The target is a bacterial cytoplasmic protein, shown here as a single chain that may be one domain of a larger protein.

Target sequence: MLKLQQFNDEQLRVLAHAVEIAEDVTSNYYKISFNQWKRHRYDIKTLAHLKKDEITYEAFAQITRYIWNPSQKFRGGQQFDYYKICLQDHVILEALARESELKLLPLAAYIVTHELVHVIRFSKFLQNFQASPTEQMKEEVLVHAITLEMLGKVKLPGLNYVLNSYYASCQMEKFSER

The binder is a minibinder of 66 residues, and the starting design is the first "current lead".

Starting binder sequence: DDDDEEELEELIRNGDVEIQINKTLSPDGLVLFIEVIVTINDDDDDDDDEDLMKMVQKYVRKQLSQ

The predicted pose of the binder on its target:
């Protein structure tokens, strides 16, 4: 029986630090107050707390967004949303094992910051549910660029390696057809 | 709860609740994005929305596991 590798206690402490960094840079960039954070309802989970449907092998993270459109009689029909950010310990750990230059703290900071930018952009209605594949790709390019800008000012050992690794992905999208 | 699943399936069948599930993998492969859009069409229902949200989350989990 194959058992998925989870973050150990030390790695969980590193992740907590990465989340703090991600939340700080996101709050500063978007000028988000404490009360505004209460309105951006999200949870961050690691493998130990993931259900089978929240586990993937395709990505470092899975974001599940629930968009609730209540009837007019309930809450005046006001739409609200909720986000689950499901970090994939096993995928992240495999990447760390393959590349000695890749370190957990800067990688996790990048991953969580990238996801928080998505959360904020959806919550501010800047991202469209009915987006075409081209618009979705444009959004990912933009979110990646914003994430690079936010983290480019952070002094963190190993972060430049992470940012450079994903800069090539952004450049390839800029070169693809057009 | 099996009773909750049957209740939600009846609401969906009647059109009282609409659920859309969309999956997208980011181009760089970093993120699997899952979007669940829930629309409530029954204006006469004053049931607790939190209970309905829990039923929907359970239903979506089952659908994604298939």
């Amino acid at each position: 029986m194959l058992k998925l590798q989870q973050f150990n206690d030390e790695q969980l402490r590193v992740l907590a630090h990465a989340v703090e960094i991600a939340e700080d840079v996101t709050s500063n960039y978007y000028k988000i107050s404490f009360n505004q954070w209460k309105r951006h309802r999200y949870d961050i989970k690691t493998l130990a707390h993931l259900k089978k449907d929240e586990i993937t092998y395709e990505a470092f993270a899975q974001i599940t967004r629930y968009i609730w459109n209540p009837s007019q009689k309930f809450r005046g029909g006001q739409q609200f949303d909720y986000y689950k950010i499901c970090l994939q310990d096993h995928v992240i750990l495999e990447a760390l094992a393959r590349e000695s230059e890749l370190k957990l703290l800067p990688l996790a900071a990048y991953i969580v910051t990238h996801e928080l930018v998505h959360v904020i952009r959806f919550s501010k209605f800047l991202q469209n549910f009915q987006a075409s594949p081209t618009e979705q790709m444009k959004e990912e390019v933009l979110v990646h660029a914003i994430t690079l800008e936010m983290l480019g000012k952070v002094k963190l050992p190993g972060l430049n390696y992470v940012l450079n690794s994903y800069y090539a992905s952004c450049q390839m999208e800029k070169f693809s057809e057009r | 709860d099996d009773d909750d699943e049957e209740e939600l399936e009846e609401l969906i069948r009647n059109g009282d609740v609409e659920i859309q599930i969309n999956k997208t993998l980011s181009p760089d492969g970093l993120v699997l994005f899952i979007e669940v859009i829930v629309t409530i069409n029954d204006d006469d229902d004053d049931d607790d929305d939190e209970d309905l949200m829990k039923m929907v989350q359970k239903y979506v989990r089952k659908q994604l596991s298939q």

The site on the target has three parts. The first is an exposed strand, Ala61 to Asn69, whose backbone can pair with a strand from a partner. The second is a group of helices carrying Tyr110, His114, Glu115, Phe122, Gln136, Glu140 and Tyr166. The third is a set of loops that includes Phe60, Lys73 and Phe129. In the starting design, binder strand 2 (Val31 to Ile40) lies along the target strand, binder helix 2 covers Trp68, and the loop before strand 2 faces the target helices. Every structure here is a computed model, and every effect on binding comes from a structure prediction model's own scoring of the interface, not from an experiment.

What happens when a large greasy side chain near the end of helix 2 is removed? The substitution is p.Leu64Gly. In the current lead, binder Leu64 sits at the rim of the interface, with only a marginal contact to target Asp53.

Prediction: the variant is a poorer predicted binder, and the current lead stays. Gly64 keeps the same marginal contact, so the contacts do not explain the loss. Glycine is very flexible and may weaken the end of the helix.

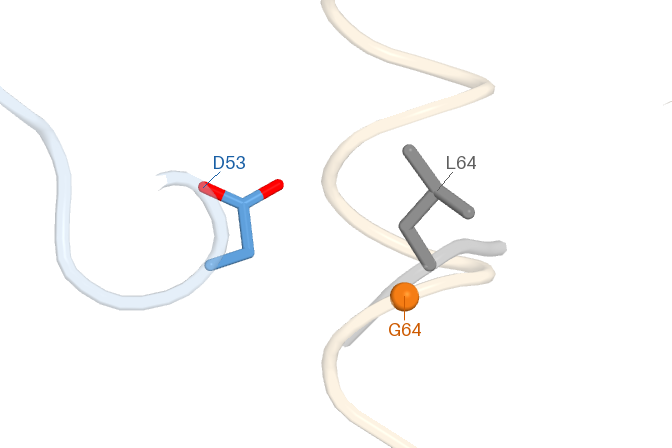
Close-up of p.Leu64Gly beside target Asp53, with the old side chain in gray, the new one in orange and the target in blue. In every panel, a dashed line is a polar contact in that particular model; the text goes by what most predictions agree on, which may be fewer bonds.

Does the shape of a greasy side chain matter in the middle of strand 2? The substitution is p.Ile37Leu. Binder Ile37 lies against target Ile67.

Prediction: the variant is an equivalent predicted binder, so the lead is unchanged. Leu37 still meets Ile67, and the two side chains are alike in size and greasiness, which probably accounts for the tie.

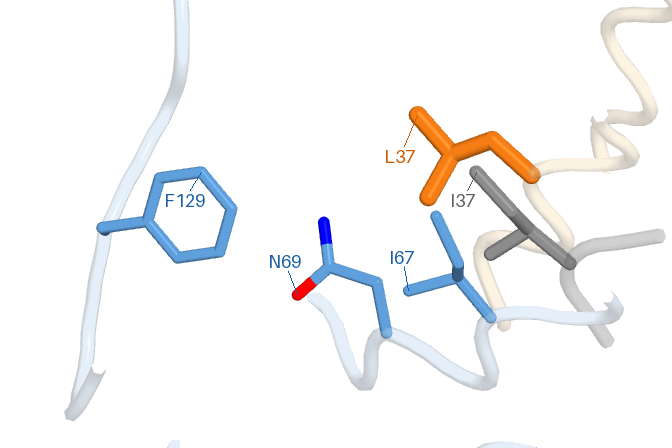
Close-up of p.Ile37Leu with target Ile67, Asn69 and Phe129.

Can an acidic loop residue be made one carbon longer? The substitution is p.Asp42Glu. Binder Asp42 follows strand 2 and only grazes target Ser71.

Prediction: the variant is neither better nor worse as a predicted binder, and the current lead remains. Glu42 grazes Ser71 just as before. The charge is the same and the contact is slight, so little change is to be expected.

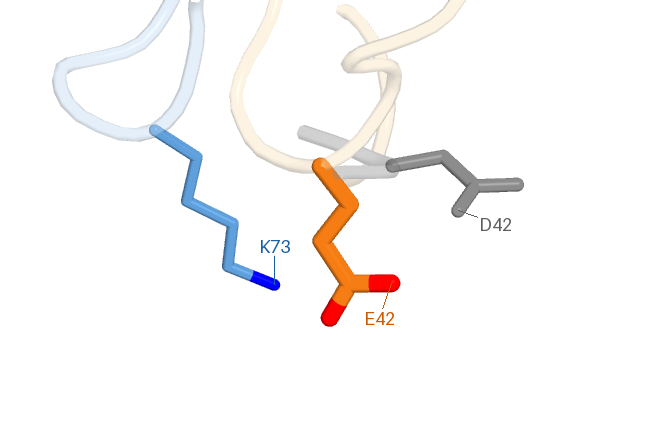
Close-up of p.Asp42Glu with target Lys73.

What if the charge is reversed at the start of helix 2? The substitution is p.Asp49Arg. Binder Asp49 has marginal contacts with target Trp68 and Phe74.

Prediction: the variant is a comparable predicted binder, and the lead does not move. Arg49 has only a light contact with target Pro70. A residue so loosely engaged probably has little influence, whichever charge it carries.

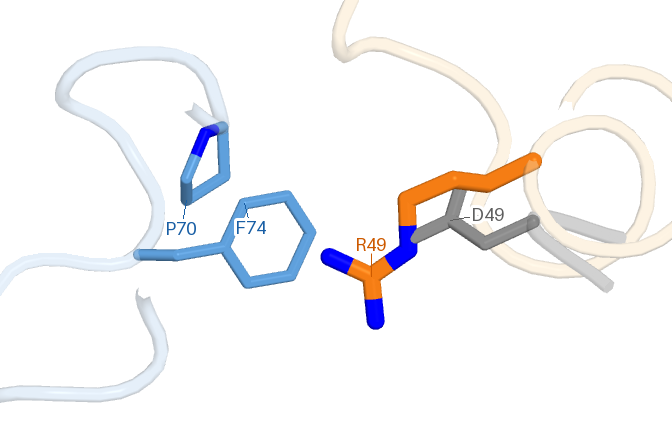
Close-up of p.Asp49Arg with target Pro70 and Phe74, the old binder laid onto the new pose.

Does the far end of helix 2 need a full positive charge? The substitution is p.Arg61Asn. Binder Arg61 rests against target Lys51 and Asp53, one basic residue and one acidic.

Prediction: the variant is on a par with the current lead as a predicted binder, and it is not carried forward. Asn61 lets go of Lys51 but stays against Asp53. Asparagine is uncharged yet polar, which may be enough beside an acidic residue.

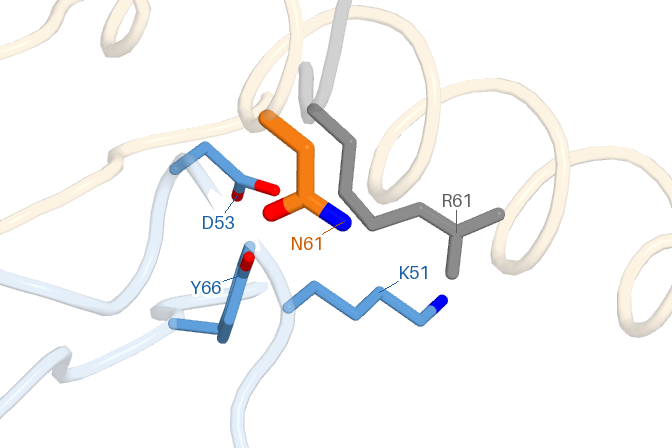
Close-up of p.Arg61Asn with target Lys51, Asp53 and Tyr66.

Must the greasy residue facing the target helices be aromatic? The substitution is p.Phe33Met. Binder Phe33, in strand 2, touches target Ile63 on the strand and Phe122 on a helix.

Prediction: the variant is about as good a predicted binder, leaving the lead in place. Met33 keeps Ile63 but gives up Phe122. Methionine is also large and greasy, so it may make up for most of what the ring provides.

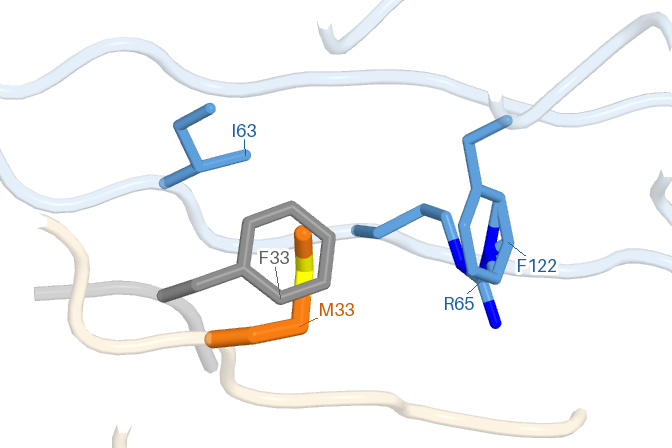
Close-up of p.Phe33Met with target Ile63, Arg65 and Phe122.

Can a greasy strand residue give way to a charged one? The substitution is p.Leu32Lys. Binder Leu32 pairs through its backbone with target Ala61 and Ile63, while its side chain lies on target Gln62.

Prediction: the variant is an even match for the current lead as a predicted binder, and the lead holds. The backbone pairing and the Gln62 contact survive, and Lys32 adds a salt bridge with target Glu58. The new charge pair may offset the loss of a greasy side chain.

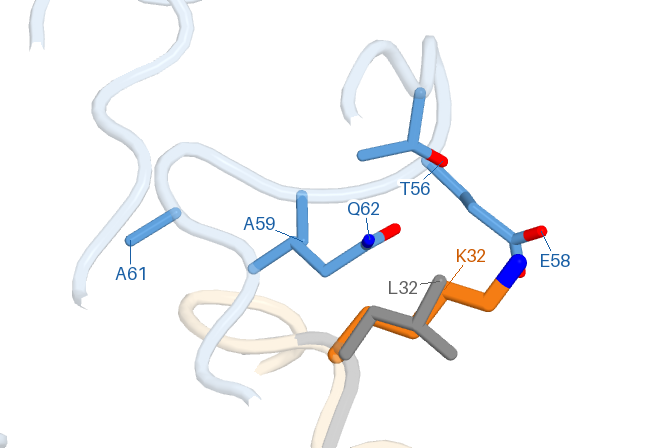
Close-up of p.Leu32Lys with target Thr56, Glu58, Ala59, Ala61 and Gln62.

Back at position 61, what does a greasy side chain do? The substitution is p.Arg61Leu. As before, the arginine being replaced lies against target Lys51 and Asp53.

Prediction: the variant is a poorer predicted binder, and it is set aside. Leu61 sits against target Asp53 and Glu54, both acidic. Leucine cannot offer them a charge or a hydrogen bond. As asparagine ties at this position, polarity seems to matter more here than positive charge.

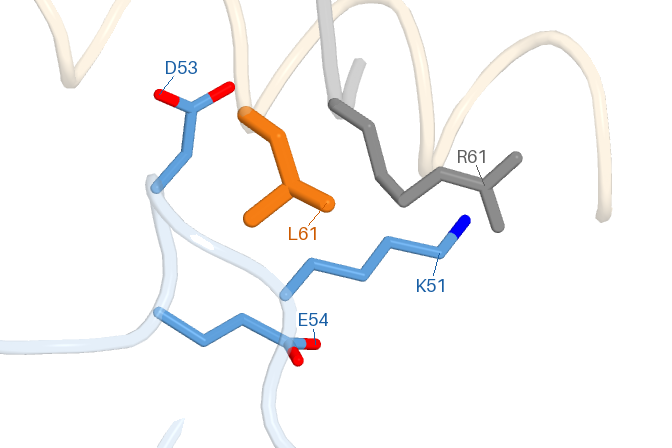
Close-up of p.Arg61Leu with target Lys51, Asp53 and Glu54.

Would a polar side chain in strand 2 gain from a hydrogen bond? The substitution is p.Ile34Gln. Binder Ile34 covers target Gln62 and Thr64 with its side chain, and its backbone pairs with target Ile63 and Arg65.

Prediction: the variant is a poorer predicted binder, so the lead stands. Gln34 keeps all of those contacts and adds a hydrogen bond to Thr64. That bond evidently does not pay for the change. A likely reason is the cost of burying a polar group where a greasy one had been.

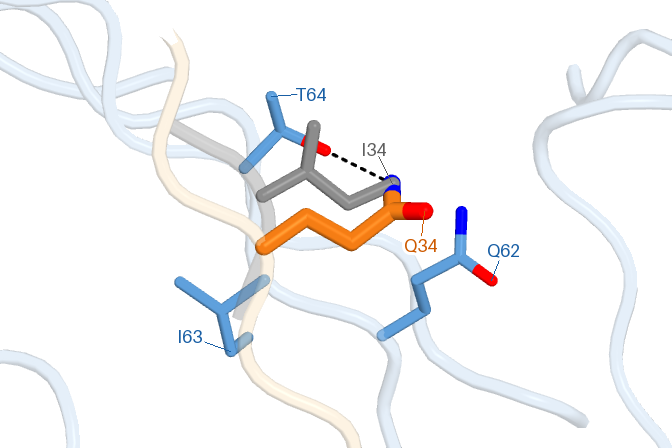
Close-up of p.Ile34Gln with target Gln62, Ile63 and Thr64.

Can a ring replace a small greasy residue next to Trp68? The substitution is p.Val38His. Binder Val38 pairs through its backbone with target Ile67 and Asn69, and its side chain touches target Trp68.

Prediction: the variant is a poorer predicted binder, and the current lead is kept. His38 retains these contacts, and its side chain also hydrogen-bonds to the backbone of Ile67. Elsewhere, binder Val56 loses its contact with Trp68. Histidine is bulkier and more polar than valine, which may disturb the greasy cluster around the tryptophan.

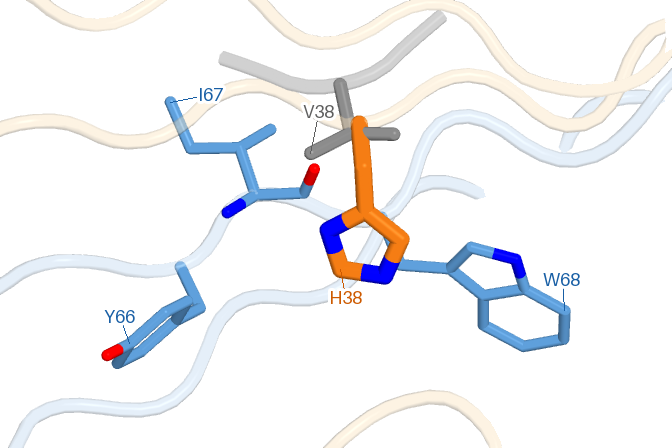
Close-up of p.Val38His with target Tyr66, Ile67 and Trp68.

Is the acidic loop after strand 2 needed for its link to the target? The substitution is p.Asp43Phe. The backbone of binder Asp43 hydrogen-bonds to target Lys73.

Prediction: the variant is no different as a predicted binder, within the model's resolution, and the lead is unchanged. Phe43 has no lasting contact with the target, so the Lys73 link is gone. That link probably contributes little.

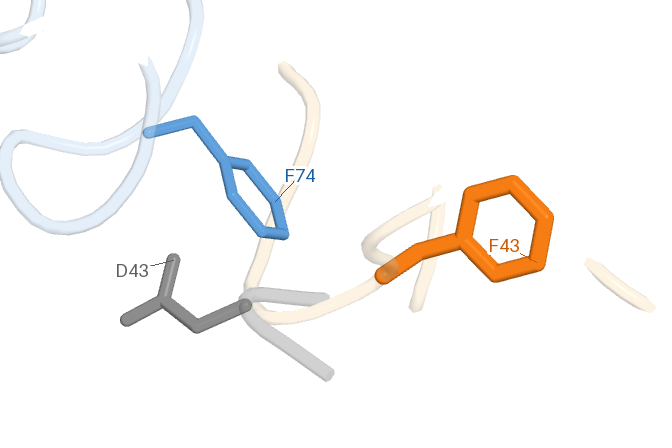
Close-up of p.Asp43Phe with target Phe74, the old binder laid onto the new pose.

Does an acidic residue matter where it touches nothing? The substitution is p.Asp46Asn. Binder Asp46, at the start of helix 2, has no lasting contact with the target.

Prediction: the variant is an equal predicted binder, and the lead carries on. Asn46 makes no lasting contact either. Removing one negative charge here appears to be of little consequence.

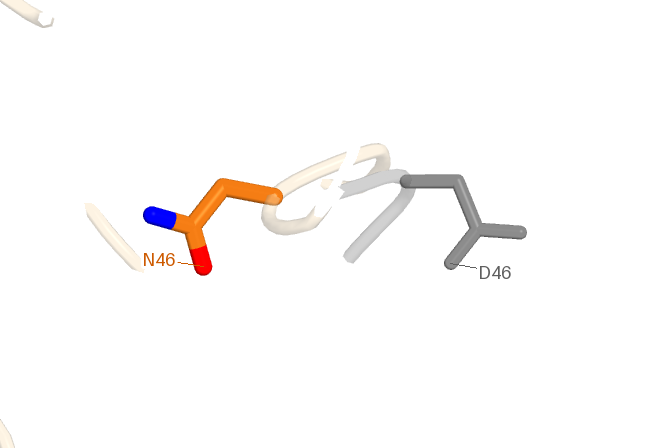
Close-up of p.Asp46Asn, with no target residue near enough to be drawn.

Could a larger, aromatic residue in strand 1 find something to hold? The substitution is p.Leu25Tyr. Binder Leu25 is at the edge of the interface and just reaches target Glu58 and Ala59.

Prediction: the variant is a similar predicted binder, and it does not replace the lead. Tyr25 has no lasting contact of its own, and small gains and losses appear elsewhere. The original contact was slight, so losing it probably costs little.

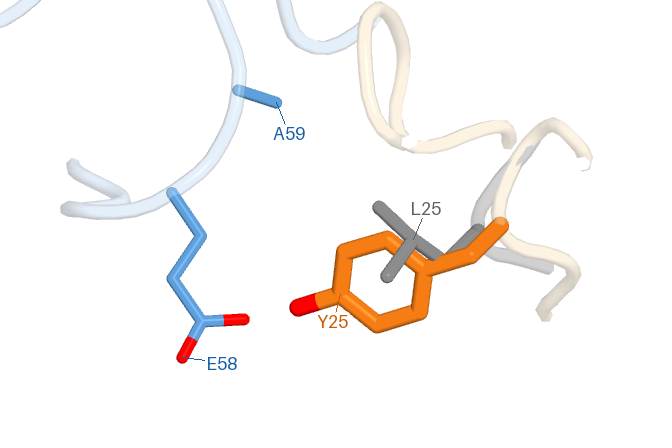
Close-up of p.Leu25Tyr with target Glu58 and Ala59.

One position earlier, what does a long, charged side chain do? The substitution is p.Thr24Arg. Binder Thr24, also in strand 1, has only a faint contact with target Gln136.

Prediction: the variant is a better predicted binder and becomes the current lead. The side chain of Arg24 hydrogen-bonds to the backbone of target Phe129 and to Gln136, and it lies against both residues. Arginine is long and rich in hydrogen-bonding groups, so it can probably engage polar partners that threonine is too short to hold.

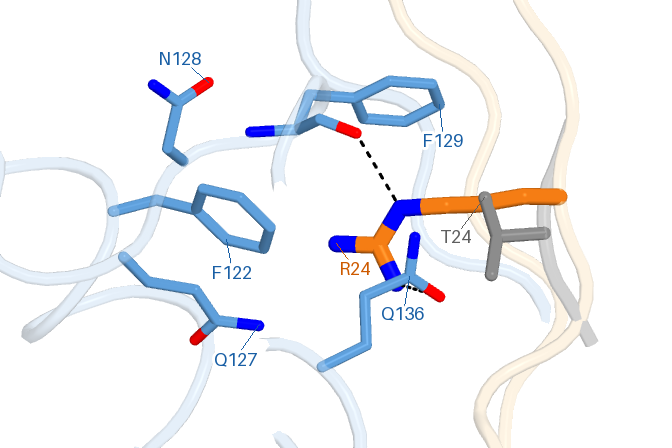
Close-up of p.Thr24Arg with target Phe122, Gln127, Asn128, Phe129 and Gln136.

With Arg24 in place, does another acidic residue in helix 2 matter? The substitution is p.Asp48Ser. Binder Asp48 has no lasting contact with the target.

Prediction: the variant is a matching predicted binder, and the Arg24 design remains the lead. Ser48 also stays clear of the target. With no direct contact before or after, a small effect is unsurprising.

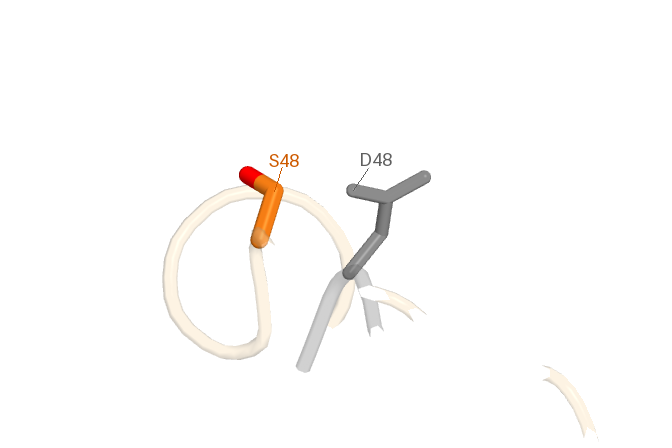
Close-up of p.Asp48Ser, with no target residue near enough to be drawn.

Can an aromatic ring fill the pocket facing the loop before strand 2 better than leucine? The substitution is p.Leu30Phe. Binder Leu30 pairs through its backbone with target Phe60, and its side chain touches Phe60, His114, Tyr166 and Cys170.

Prediction: the variant is a better predicted binder and takes over as the current lead. Phe30 keeps the backbone bond, leaves Cys170, and now meets Tyr110, Ile111 and His144 as well as Phe60, His114 and Tyr166. A flat ring among so many aromatic neighbors is a plausible source of the gain.

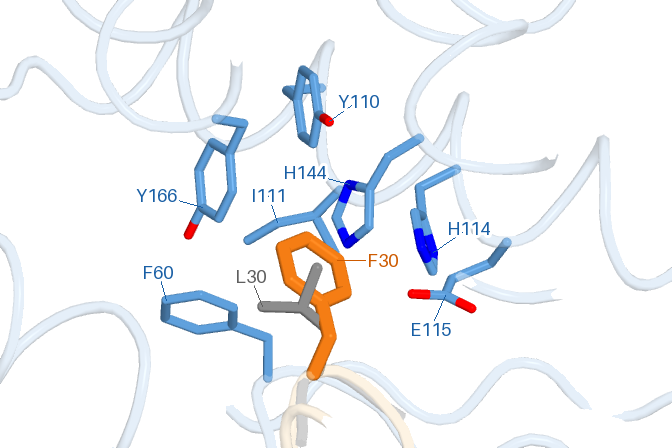
Close-up of p.Leu30Phe with target Phe60, Tyr110, Ile111, His114, Glu115, His144 and Tyr166.

The overall best is therefore the starting design with p.Thr24Arg/p.Leu30Phe. It is a far better predicted binder than the start, and its modelled interface is confident.

Final binder sequence: DDDDEEELEELIRNGDVEIQINKRLSPDGFVLFIEVIVTINDDDDDDDDEDLMKMVQKYVRKQLSQ

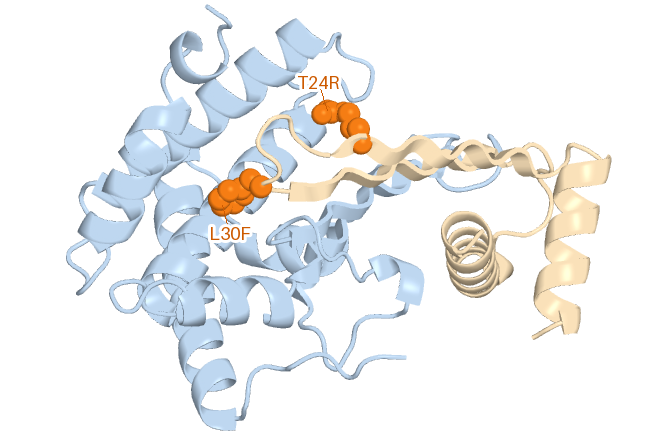
The whole final complex, with the target in pale blue, the binder in pale orange, and the side chains that differ from the start as orange spheres.

What does this target want from a binder? The predictions favor a strand that pairs with target residues 61 to 69 and carries greasy side chains at key points. At binder position 34, isoleucine is favored over glutamine, and at 38, valine over histidine, even though both replacements add a hydrogen bond. Other strand positions are more forgiving: 33 accepts methionine, 37 accepts leucine, and 32 accepts a lysine that can reach Glu58.

The two gains lie outside that strand. Position 30 favors an aromatic ring, set among Phe60, Tyr110, His114 and Tyr166. Position 24 favors a long side chain able to hydrogen-bond with Gln136 and the backbone of Phe129. Each was tested as a single change, so each gain can be credited to its own substitution.

On helix 2, Leu52, Met53 and Val56 cover Trp68 in the final model, though none of them was varied. Position 61, next to Asp53, favors a polar residue, either arginine or asparagine, and leucine is best avoided. Glycine at 64 is also disfavored, for reasons the contacts leave unclear. The substitutions tried at 25, 42, 43, 46, 48 and 49 make little predicted difference, so these positions look like poor places to seek large gains, although only one replacement was tried at each.